The target is a bacterial Rieske domain-containing protein.

Target sequence: MNSPGIRIAAIDELPEGKPRVYQVGELYIAVCKVDGEIYALEDRCTHDDGPLASGCLYGYELECPRHGARFDIRDGSICRMPACGEVPTFGVRVDGTDVFISLPPEEPDPLP

Starting antibody Fv, with the heavy chain (HC) and light chain (LC) each numbered sequentially: VH: EVKLVESEGGLVQPGSSMKFSCTASGFDFDFYAMAWVRQVPGKGLEWVANIYSGGSSADYLDSLKSRFIISRDNAKNILYLQMSSLKSEDTATYYCARNRPRQRFQYWGQGTTLTVSS VL: DIVMTQSQKFMSTSVGDRVSVTCKASQNIYDLLAWYQQKPGQSPKALIYSASSRYSGVPDRFTGSGSGTDFTLTINNVQSEDLAYFCQQYFGKSLTFGGGTKLEIK

Modelled complex:
């Protein structure tokens, strides 16, 4: 491990199958627990830029509550329209009972 | 420096099994999905399989999912591809690649060649 | 599956020329497209993601454009190496590649 990342939560406070949202600087990060595994992705639907994680989680598919776009929490991939882009994901590590997330290197291209 | 190194290739007979490994260094391996992509000589590239960062779930090209198993050892930073019931059409160079949302296959191994021939 | 078509398998050109390689998707993939370069006997090298964004370290002589179904990789100041270029879509879970375009340098 090159970096521990940012401590976000104790693992036991993350409910199975229900996303929780944490603010890290200007980012809102959805943290999801599925079958004991933790995944983290940006809390932003690519259809309308609104909050994503207030929707339902069906297996690995997080459904936006407004128009039903779906994203795979494991890699941010599009699962269902009207999603039109992928959602960034973040590295997750568990150390003891602590959950850490790590931000990837900054993206080179700002949104047009 | 990100580095991906596939295990040595081989010549096998149809119906045989083969396992490739890919050793990763220079990045936090357990943060990323990993993929295998293959290239038949003189032809284009074909995605084979993807394994998610936790290692418990994977996706496959539909035609291969009954014969190929992707796996990973996050403690050792190794990606694997187990191939069984091999056919001549599986003859290809196999590449290990890091899979990242939006950027997909930024980093590739040098490739390893499987030849399936009687 | 989404079929990616690179209609020109070979293109003849000269060092210093400007060349456009095209790629067509069988359905709308928005901007979820990458371009790769491959030298003979070597692994692919990533050039462009999200249709128009260059990976770090890729020279600005490589320009990606297009969205929806029609995409173009423009190569300015073509170099003296025989190279192949592949597009790849990543809309959804099935990832497919174009058949490739090989530049033949005179």
């Amino acid at each position: 491990m090159n970096s521990p990342g940012i401590r976000i939560a104790a693992i036991d406070e993350l409910p199975e199958g229900k996303p929780r949202v944490y603010q890290v600087g200007e980012l809102y990060i959805a943290v999801c627990k599925v079958d004991g595994e933790i995944y983290a992705l940006e809390d932003r639907c690519t259809h309308d830029d609104g909050p994503l994680a207030s929707g339902c989680l069906y297996g690995y598919e997080l459904e936006c509550p407004r128009h039903g776009a779906r994203f795979d929490i494991r890699d941010g991939s599009i699962c269902r329209m009207p999603a039109c882009g992928e959602v960034p994901t973040f590295g997750v590590r568990v150390d003891g009972t602590d959950v850490f997330i790590s931000l990837p290197p900054e993206e080179p291209d700002p949104l047009p | 420096e990100v580095k991906l190194v596939e295990s040595e290739g081989g010549l096998v007979q149809p119906g045989s099994s083969m396992k490739f490994s890919c050793t990763a260094s220079g990045f936090d391996f357990d943060f990323y999905a990993m993929a295998w992509v293959r290239q038949v000589p003189g032809k284009g590239l074909e995605w084979v399989a993807n394994i998610y960062s936790g290692g418990s779930s994977a996706d496959y090209l539909d035609s291969l999912k009954s014969r190929f198993i992707i796996s990973r050892d996050n403690a050792k930073n190794i990606l694997y591809l187990q191939m069984s019931s091999l056919k001549s059409e599986d003859t290809a160079t196999y590449y290990c690649a890091r899979n990242r949302p939006r950027q997909r296959f930024q980093y590739w191994g040098q490739g390893t060649t499987l030849t399936v021939s009687s | 599956d989404i079929v990616m078509t690179q209609s020109q398998k070979f293109m003849s050109t000269s060092v210093g020329d400007r060349v456009s390689v095209t790629c067509k998707a069988s359905q709308n993939i928005y901007d979820l497209l990458a371009w790769y370069q491959q030298k003979p006997g070597q692994s692919p090298k990533a050039l462009i993601y999200s249709a128009s964004s260059r990976y770090s370290g890729v020279p600005d002589r490589f320009t990606g454009s297009g969205s929806g179904t029609d995409f173009t990789l423009t190569i300015n100041n073509v170099q003296s190496e025989d190279l192949a270029y592949f597009c790849q879509q990543y809309f959804g879970k099935s990832l497919t590649f174009g058949g490739g375009t090989k530049l033949e340098i005179k």

All structures here are computed, and the effects on binding are predictions that no experiment has checked.

## HC S57K

Changing S to K at HC position 57 is predicted to weaken binding sharply. In the starting design, this CDR-H2 serine rests against target Y60 and hydrogen bonds to target R74. Lysine probably brings too much length and an unwelcome positive charge beside that arginine, though the variant has no reliable pose to confirm it.

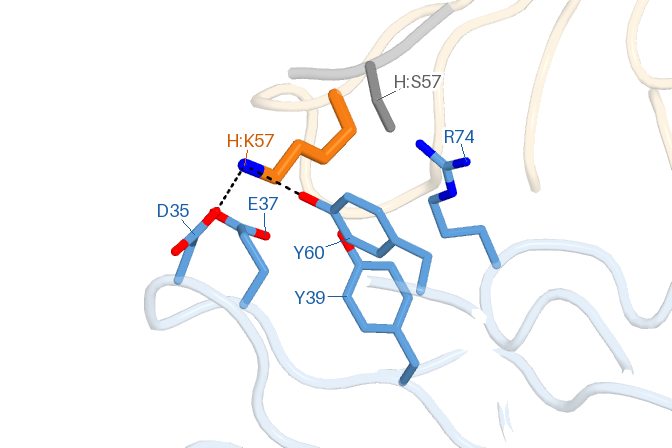
HC S57K near target E37, Y39, Y60 and R74, with the old side chain in gray, the new one in orange and target residues in blue. The close-ups each come from a single predicted structure, whose polar contacts are dashed; the description keeps to bonds found in a majority of the models.

## HC G54E

With G to E at HC position 54, predicted affinity falls steeply. The CDR-H2 glycine only grazes target E37, and the variant cannot be placed with confidence. Glutamate may repel E37, or the loop may need glycine's backbone freedom.

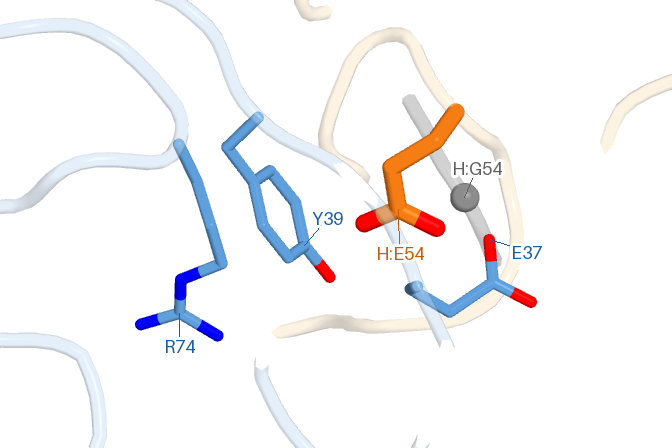
HC G54E with target E37, Y39 and R74.

## HC S57D

S to D at HC position 57 also brings a large fall in predicted affinity. Aspartate could in principle pair with target R74, replacing serine's hydrogen bond, but no dependable pose emerges. Since both charges fare badly, the fit of a small neutral hydroxyl beside target Y60 and R74 may matter more than charge.

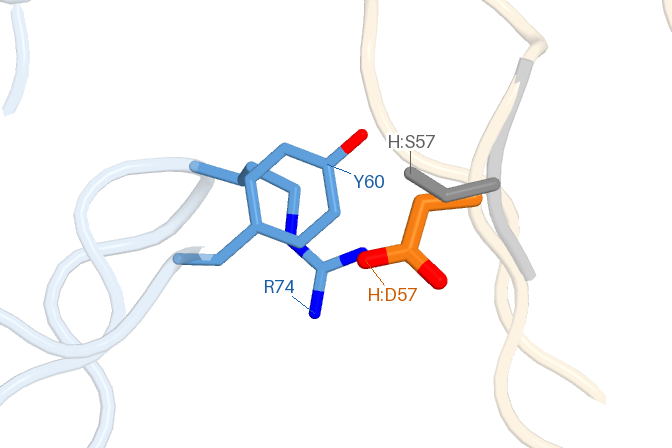
HC S57D laid onto the earlier design's pose, beside target Y60 and R74.

## HC D30H

Mutating D to H at HC position 30 is predicted to weaken binding greatly. The CDR-H1 aspartate forms a salt bridge with target R93, which a mostly neutral histidine cannot reproduce. That loss is the likely cause, although the variant's placement is uncertain.

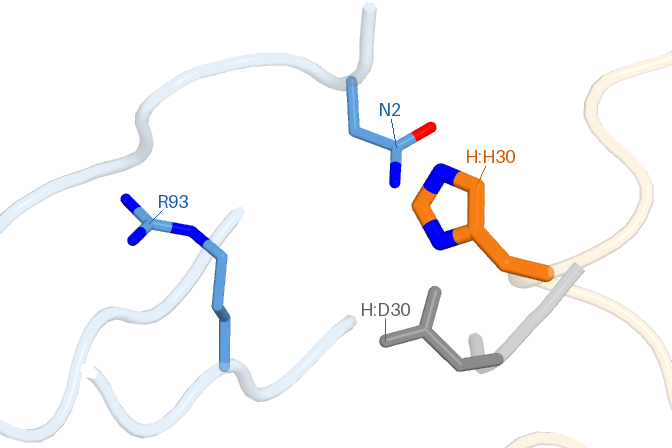
HC D30H with target N2 and R93.

## HC Y52V

Predicted affinity drops far below the current lead's with Y to V at HC position 52. The CDR-H2 tyrosine lies against target R74 and D75. The new pose is unresolved, but valine is presumably too short to cover that surface.

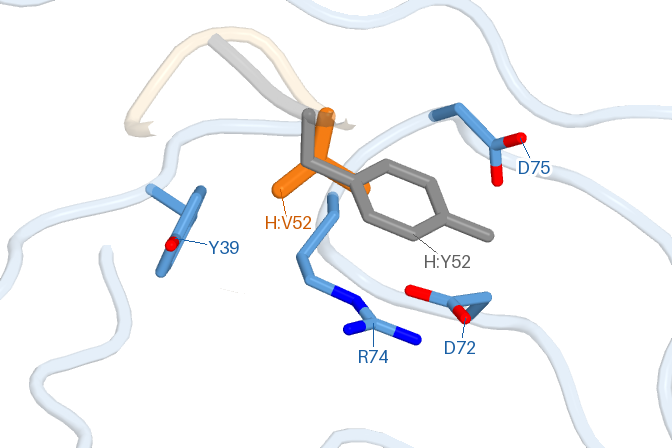
HC Y52V superimposed on the earlier design's pose, near target Y39, D72, R74 and D75.

## HC S57I

S to I at HC position 57 is predicted to weaken binding severely, leaving no trustworthy pose. Isoleucine might seem suited to target Y60, but its side chain cannot hydrogen bond to target R74. Like lysine and aspartate, it is larger than serine and lacks the hydroxyl, suggesting a tight, polar spot.

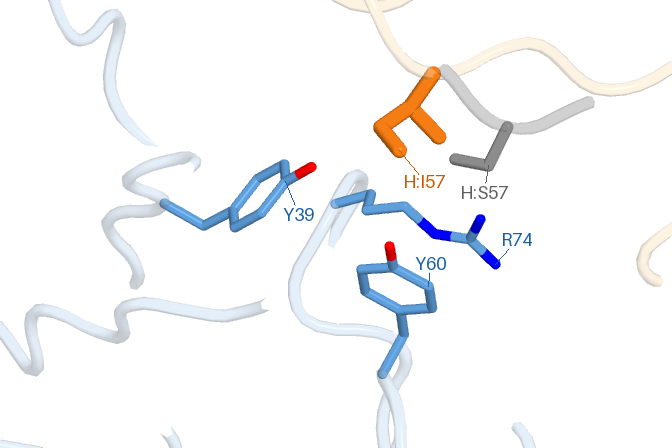
HC S57I with target Y39, Y60 and R74.

## HC D28V

For D to V at HC position 28, predicted affinity falls a long way. This CDR-H1 aspartate joins HC D30 in pairing with target R93. The variant's binding mode is unclear, but valine removes the charge, so the arginine seems to favor having both acids nearby.

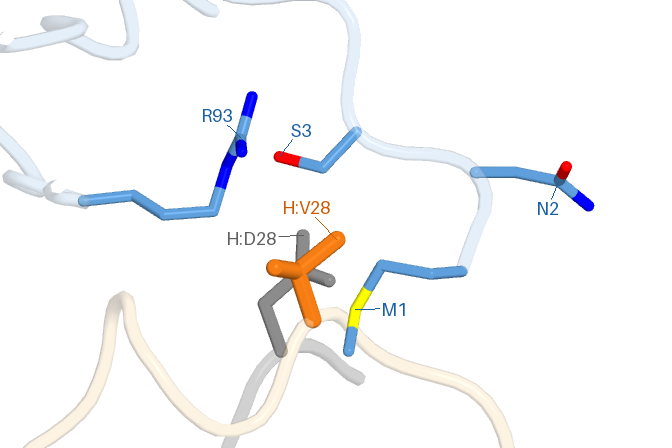
HC D28V with target M1, N2, S3 and R93.

## HC F31I

Replacing F with I at HC position 31 lowers predicted affinity dramatically. The CDR-H1 phenylalanine sits across target G91, R93 and S102, where glycine's lack of a side chain can let a flat ring approach the strand. Branched isoleucine probably fits less well, and it yields no convincing pose.

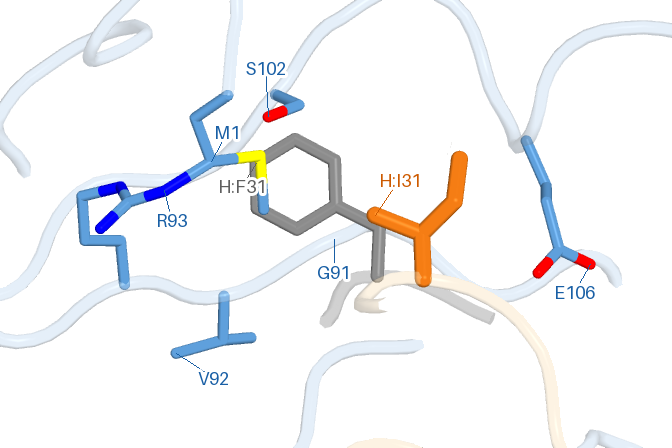
HC F31I with target G91, V92, R93 and S102.

## HC Q103L

Q to L at HC position 103 is predicted to weaken binding by a wide margin. The CDR-H3 glutamine only brushes target P108, and the leucine variant has no settled placement. So light a contact does not explain the loss.

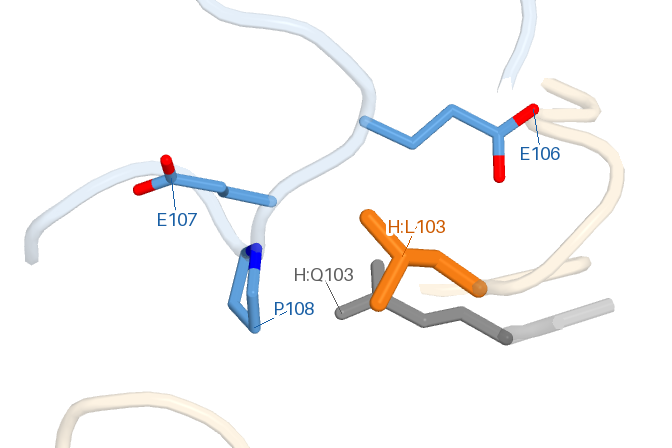
HC Q103L with target E106, E107 and P108.

## HC F31V

A steep fall in predicted affinity follows F to V at HC position 31. Valine offers even less surface than isoleucine to target G91, R93 and S102, and the pose is again doubtful. Together, these variants suggest that the site needs the ring's breadth as well as its hydrophobicity.

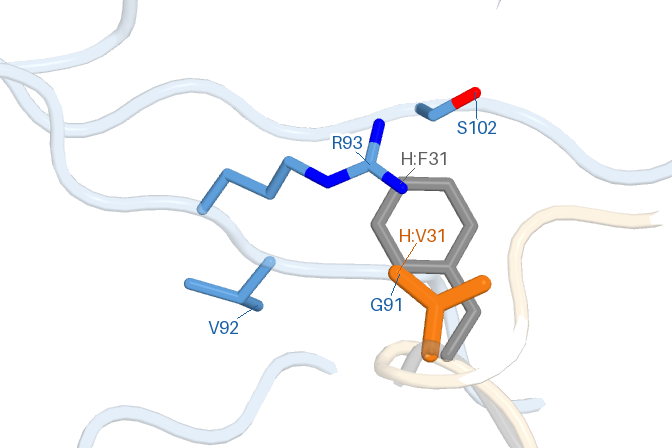
HC F31V laid onto the earlier design's pose, beside target G91, V92, R93 and S102.

## HC S53D

With S to D at HC position 53, binding is predicted to be much weaker. The CDR-H2 serine makes only glancing contact with target Y39. Added bulk or charge could disturb the loop, but without a reliable pose the cause stays open.

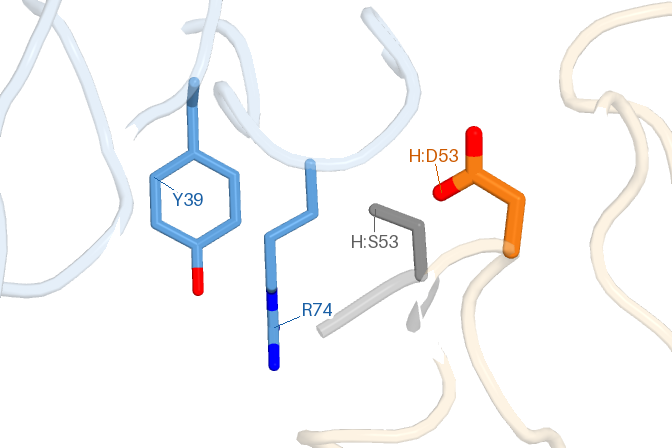
HC S53D with target Y39 and R74.

## HC Y52W

Y to W at HC position 52 cuts predicted affinity heavily, and the variant's position on the target is uncertain. Tryptophan stays aromatic but is wider and lacks the hydroxyl. With valine also faring badly, the surface at target R74 and D75 appears to suit tyrosine's particular shape and polarity.

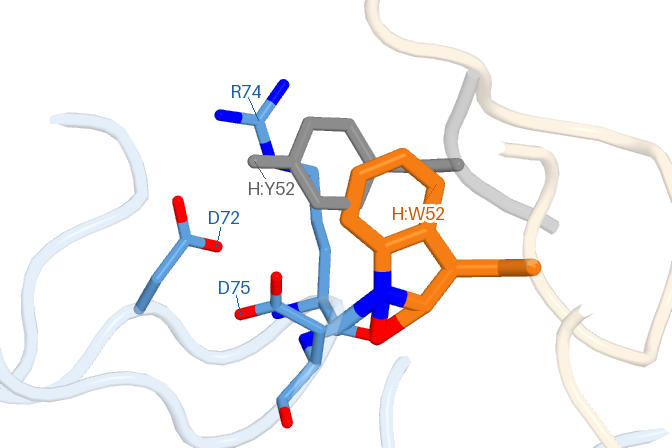
HC Y52W with target D72, R74 and D75.

## HC R102V

Changing R to V at HC position 102 is predicted to strengthen binding. The CDR-H3 arginine hydrogen bonds to target E86 through the backbone, without forming a salt bridge. Valine keeps that bond and also nestles against E86. HC P101 gains contact with target P88, while HC S57 loses contact with target Y60.

A compact side chain seems to fit here better than a long one whose charge goes unpaired. This variant becomes the current lead.

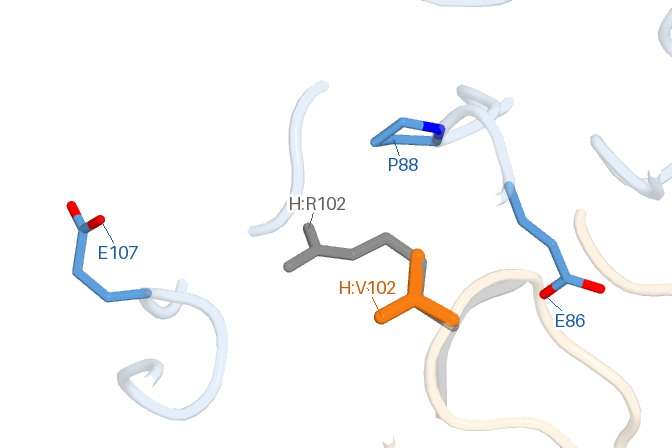
HC R102V with target E86, P88 and E107.

## HC P101A

Predicted affinity rises when P to A at HC position 101 is added to the current lead. The CDR-H3 proline touches target D75, P88 and T89, and alanine keeps P88 and T89 while giving up D75. HC V102 now reaches target P88, HC S56 adds a backbone hydrogen bond to target E37, and HC S57 regains target Y60.

Removing proline's rigid ring may let the loop, and with it the wider interface, settle more closely. The current lead now carries both A101 and V102.

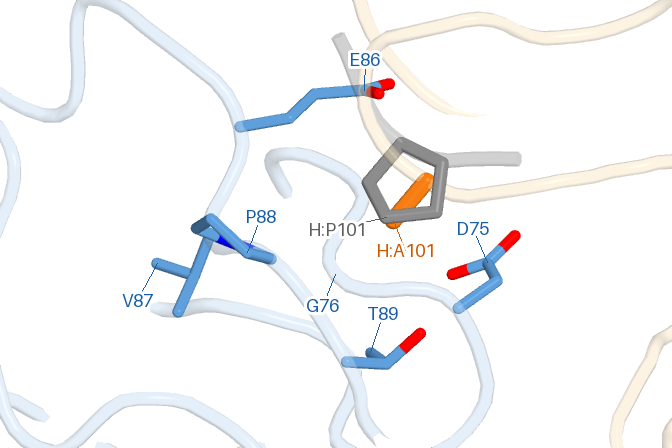
HC P101A with target D75, E86, P88 and T89.

## LC Y90K

Y to K at LC position 90 is predicted to weaken binding greatly. The CDR-L3 tyrosine leans on target E86, whereas lysine forms a salt bridge with target D75 and a hydrogen bond to target S77. Other links appear, including HC R98 with target D109, but HC D28 and S57 lose their hydrogen bonds to target N2 and R74, and HC A101 leaves target P88.

The new polar contacts apparently cannot repay these losses, perhaps because HC R104 and LC K93 already pair with D75 in the current lead, which stays in place.

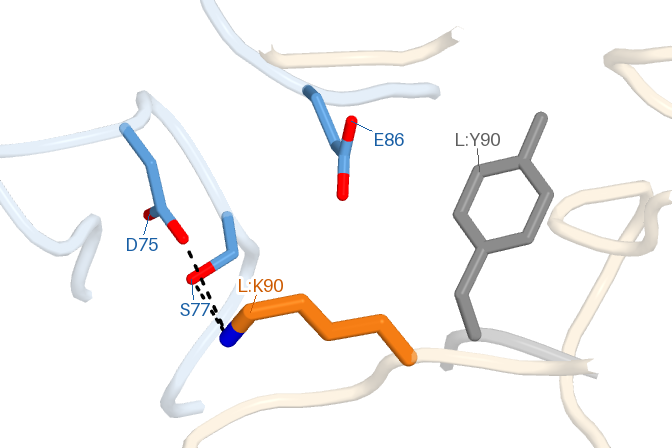
LC Y90K with target D75, S77 and E86.

## LC S53N

Predicted affinity is essentially unchanged by S to N at LC position 53. Neither residue makes a lasting target contact from this CDR-L2 site, which likely explains the tolerance. HC D28 loses its contacts with target N2, suggesting that they contribute little. The mutation is not carried forward.

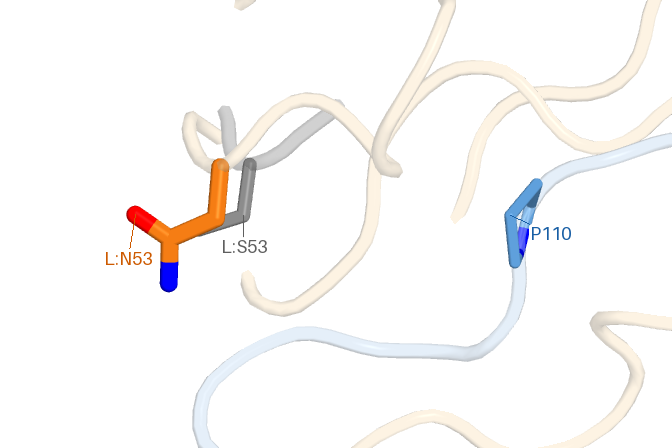
LC S53N with target P110.

## HC D28Y

With D to Y at HC position 28, predicted affinity falls. Aspartate hydrogen bonds to target N2 and forms a salt bridge with target R93. Tyrosine instead contacts target P4, P108 and L111 and hydrogen bonds to the backbone of target D109. HC R98 and R100 gain links to target E107 and P105, while HC S56 loses its backbone bond to target E37.

As with valine, the missing R93 salt bridge is the likely cost, and contacts with the target's possibly flexible ends do not seem to offset it. The current lead keeps D28.

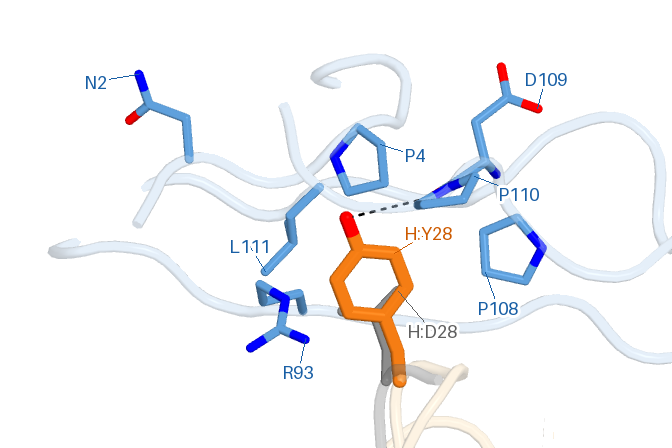
HC D28Y with target N2, P4, R93, P108, D109 and L111.

## The final design and what the target favors

The best design combines R to V at HC position 102 with P to A at HC position 101. It is predicted to bind far more strongly than the starting design, with a confidently modeled interface.

Final sequence: VH: EVKLVESEGGLVQPGSSMKFSCTASGFDFDFYAMAWVRQVPGKGLEWVANIYSGGSSADYLDSLKSRFIISRDNAKNILYLQMSSLKSEDTATYYCARNRAVQRFQYWGQGTTLTVSS VL: DIVMTQSQKFMSTSVGDRVSVTCKASQNIYDLLAWYQQKPGQSPKALIYSASSRYSGVPDRFTGSGSGTDFTLTINNVQSEDLAYFCQQYFGKSLTFGGGTKLEIK

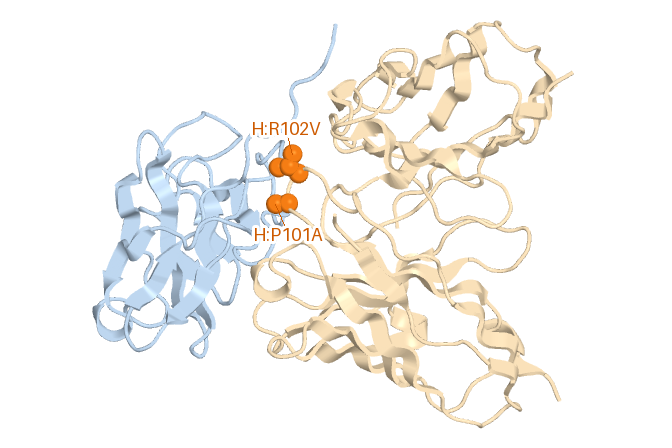
The final complex, with the target in pale blue, the binder in pale orange and the side chains that differ from the start as orange spheres.

The predictions favor acids at HC 28 and 30 facing target R93, and phenylalanine at HC 31 over the target strand at G91 to R93. In CDR-H2, they favor tyrosine at HC 52 against target R74 and D75, and serine at HC 57 between target Y60 and R74. In CDR-H3, small nonpolar residues at HC 101 and 102 suit target E86, P88 and T89, while tyrosine at LC 90 covers E86.

Other modeled contacts are untested by mutation. HC S56 hydrogen bonds to target E37, HC R104 pairs with target D75 and E86, and LC K93 pairs with target D72 and D75 despite lying near target R74. LC Y30, L32 and F91 cover the hydrophobic patch of target I78, M81 and C84.

The predictions argue against removing either CDR-H1 acid, swapping the aromatic residues tested, enlarging HC 57, placing acids at HC 53 or 54, or putting leucine at HC 103. They favor a close fit that preserves the existing salt bridges over new contacts gained at the expense of established ones.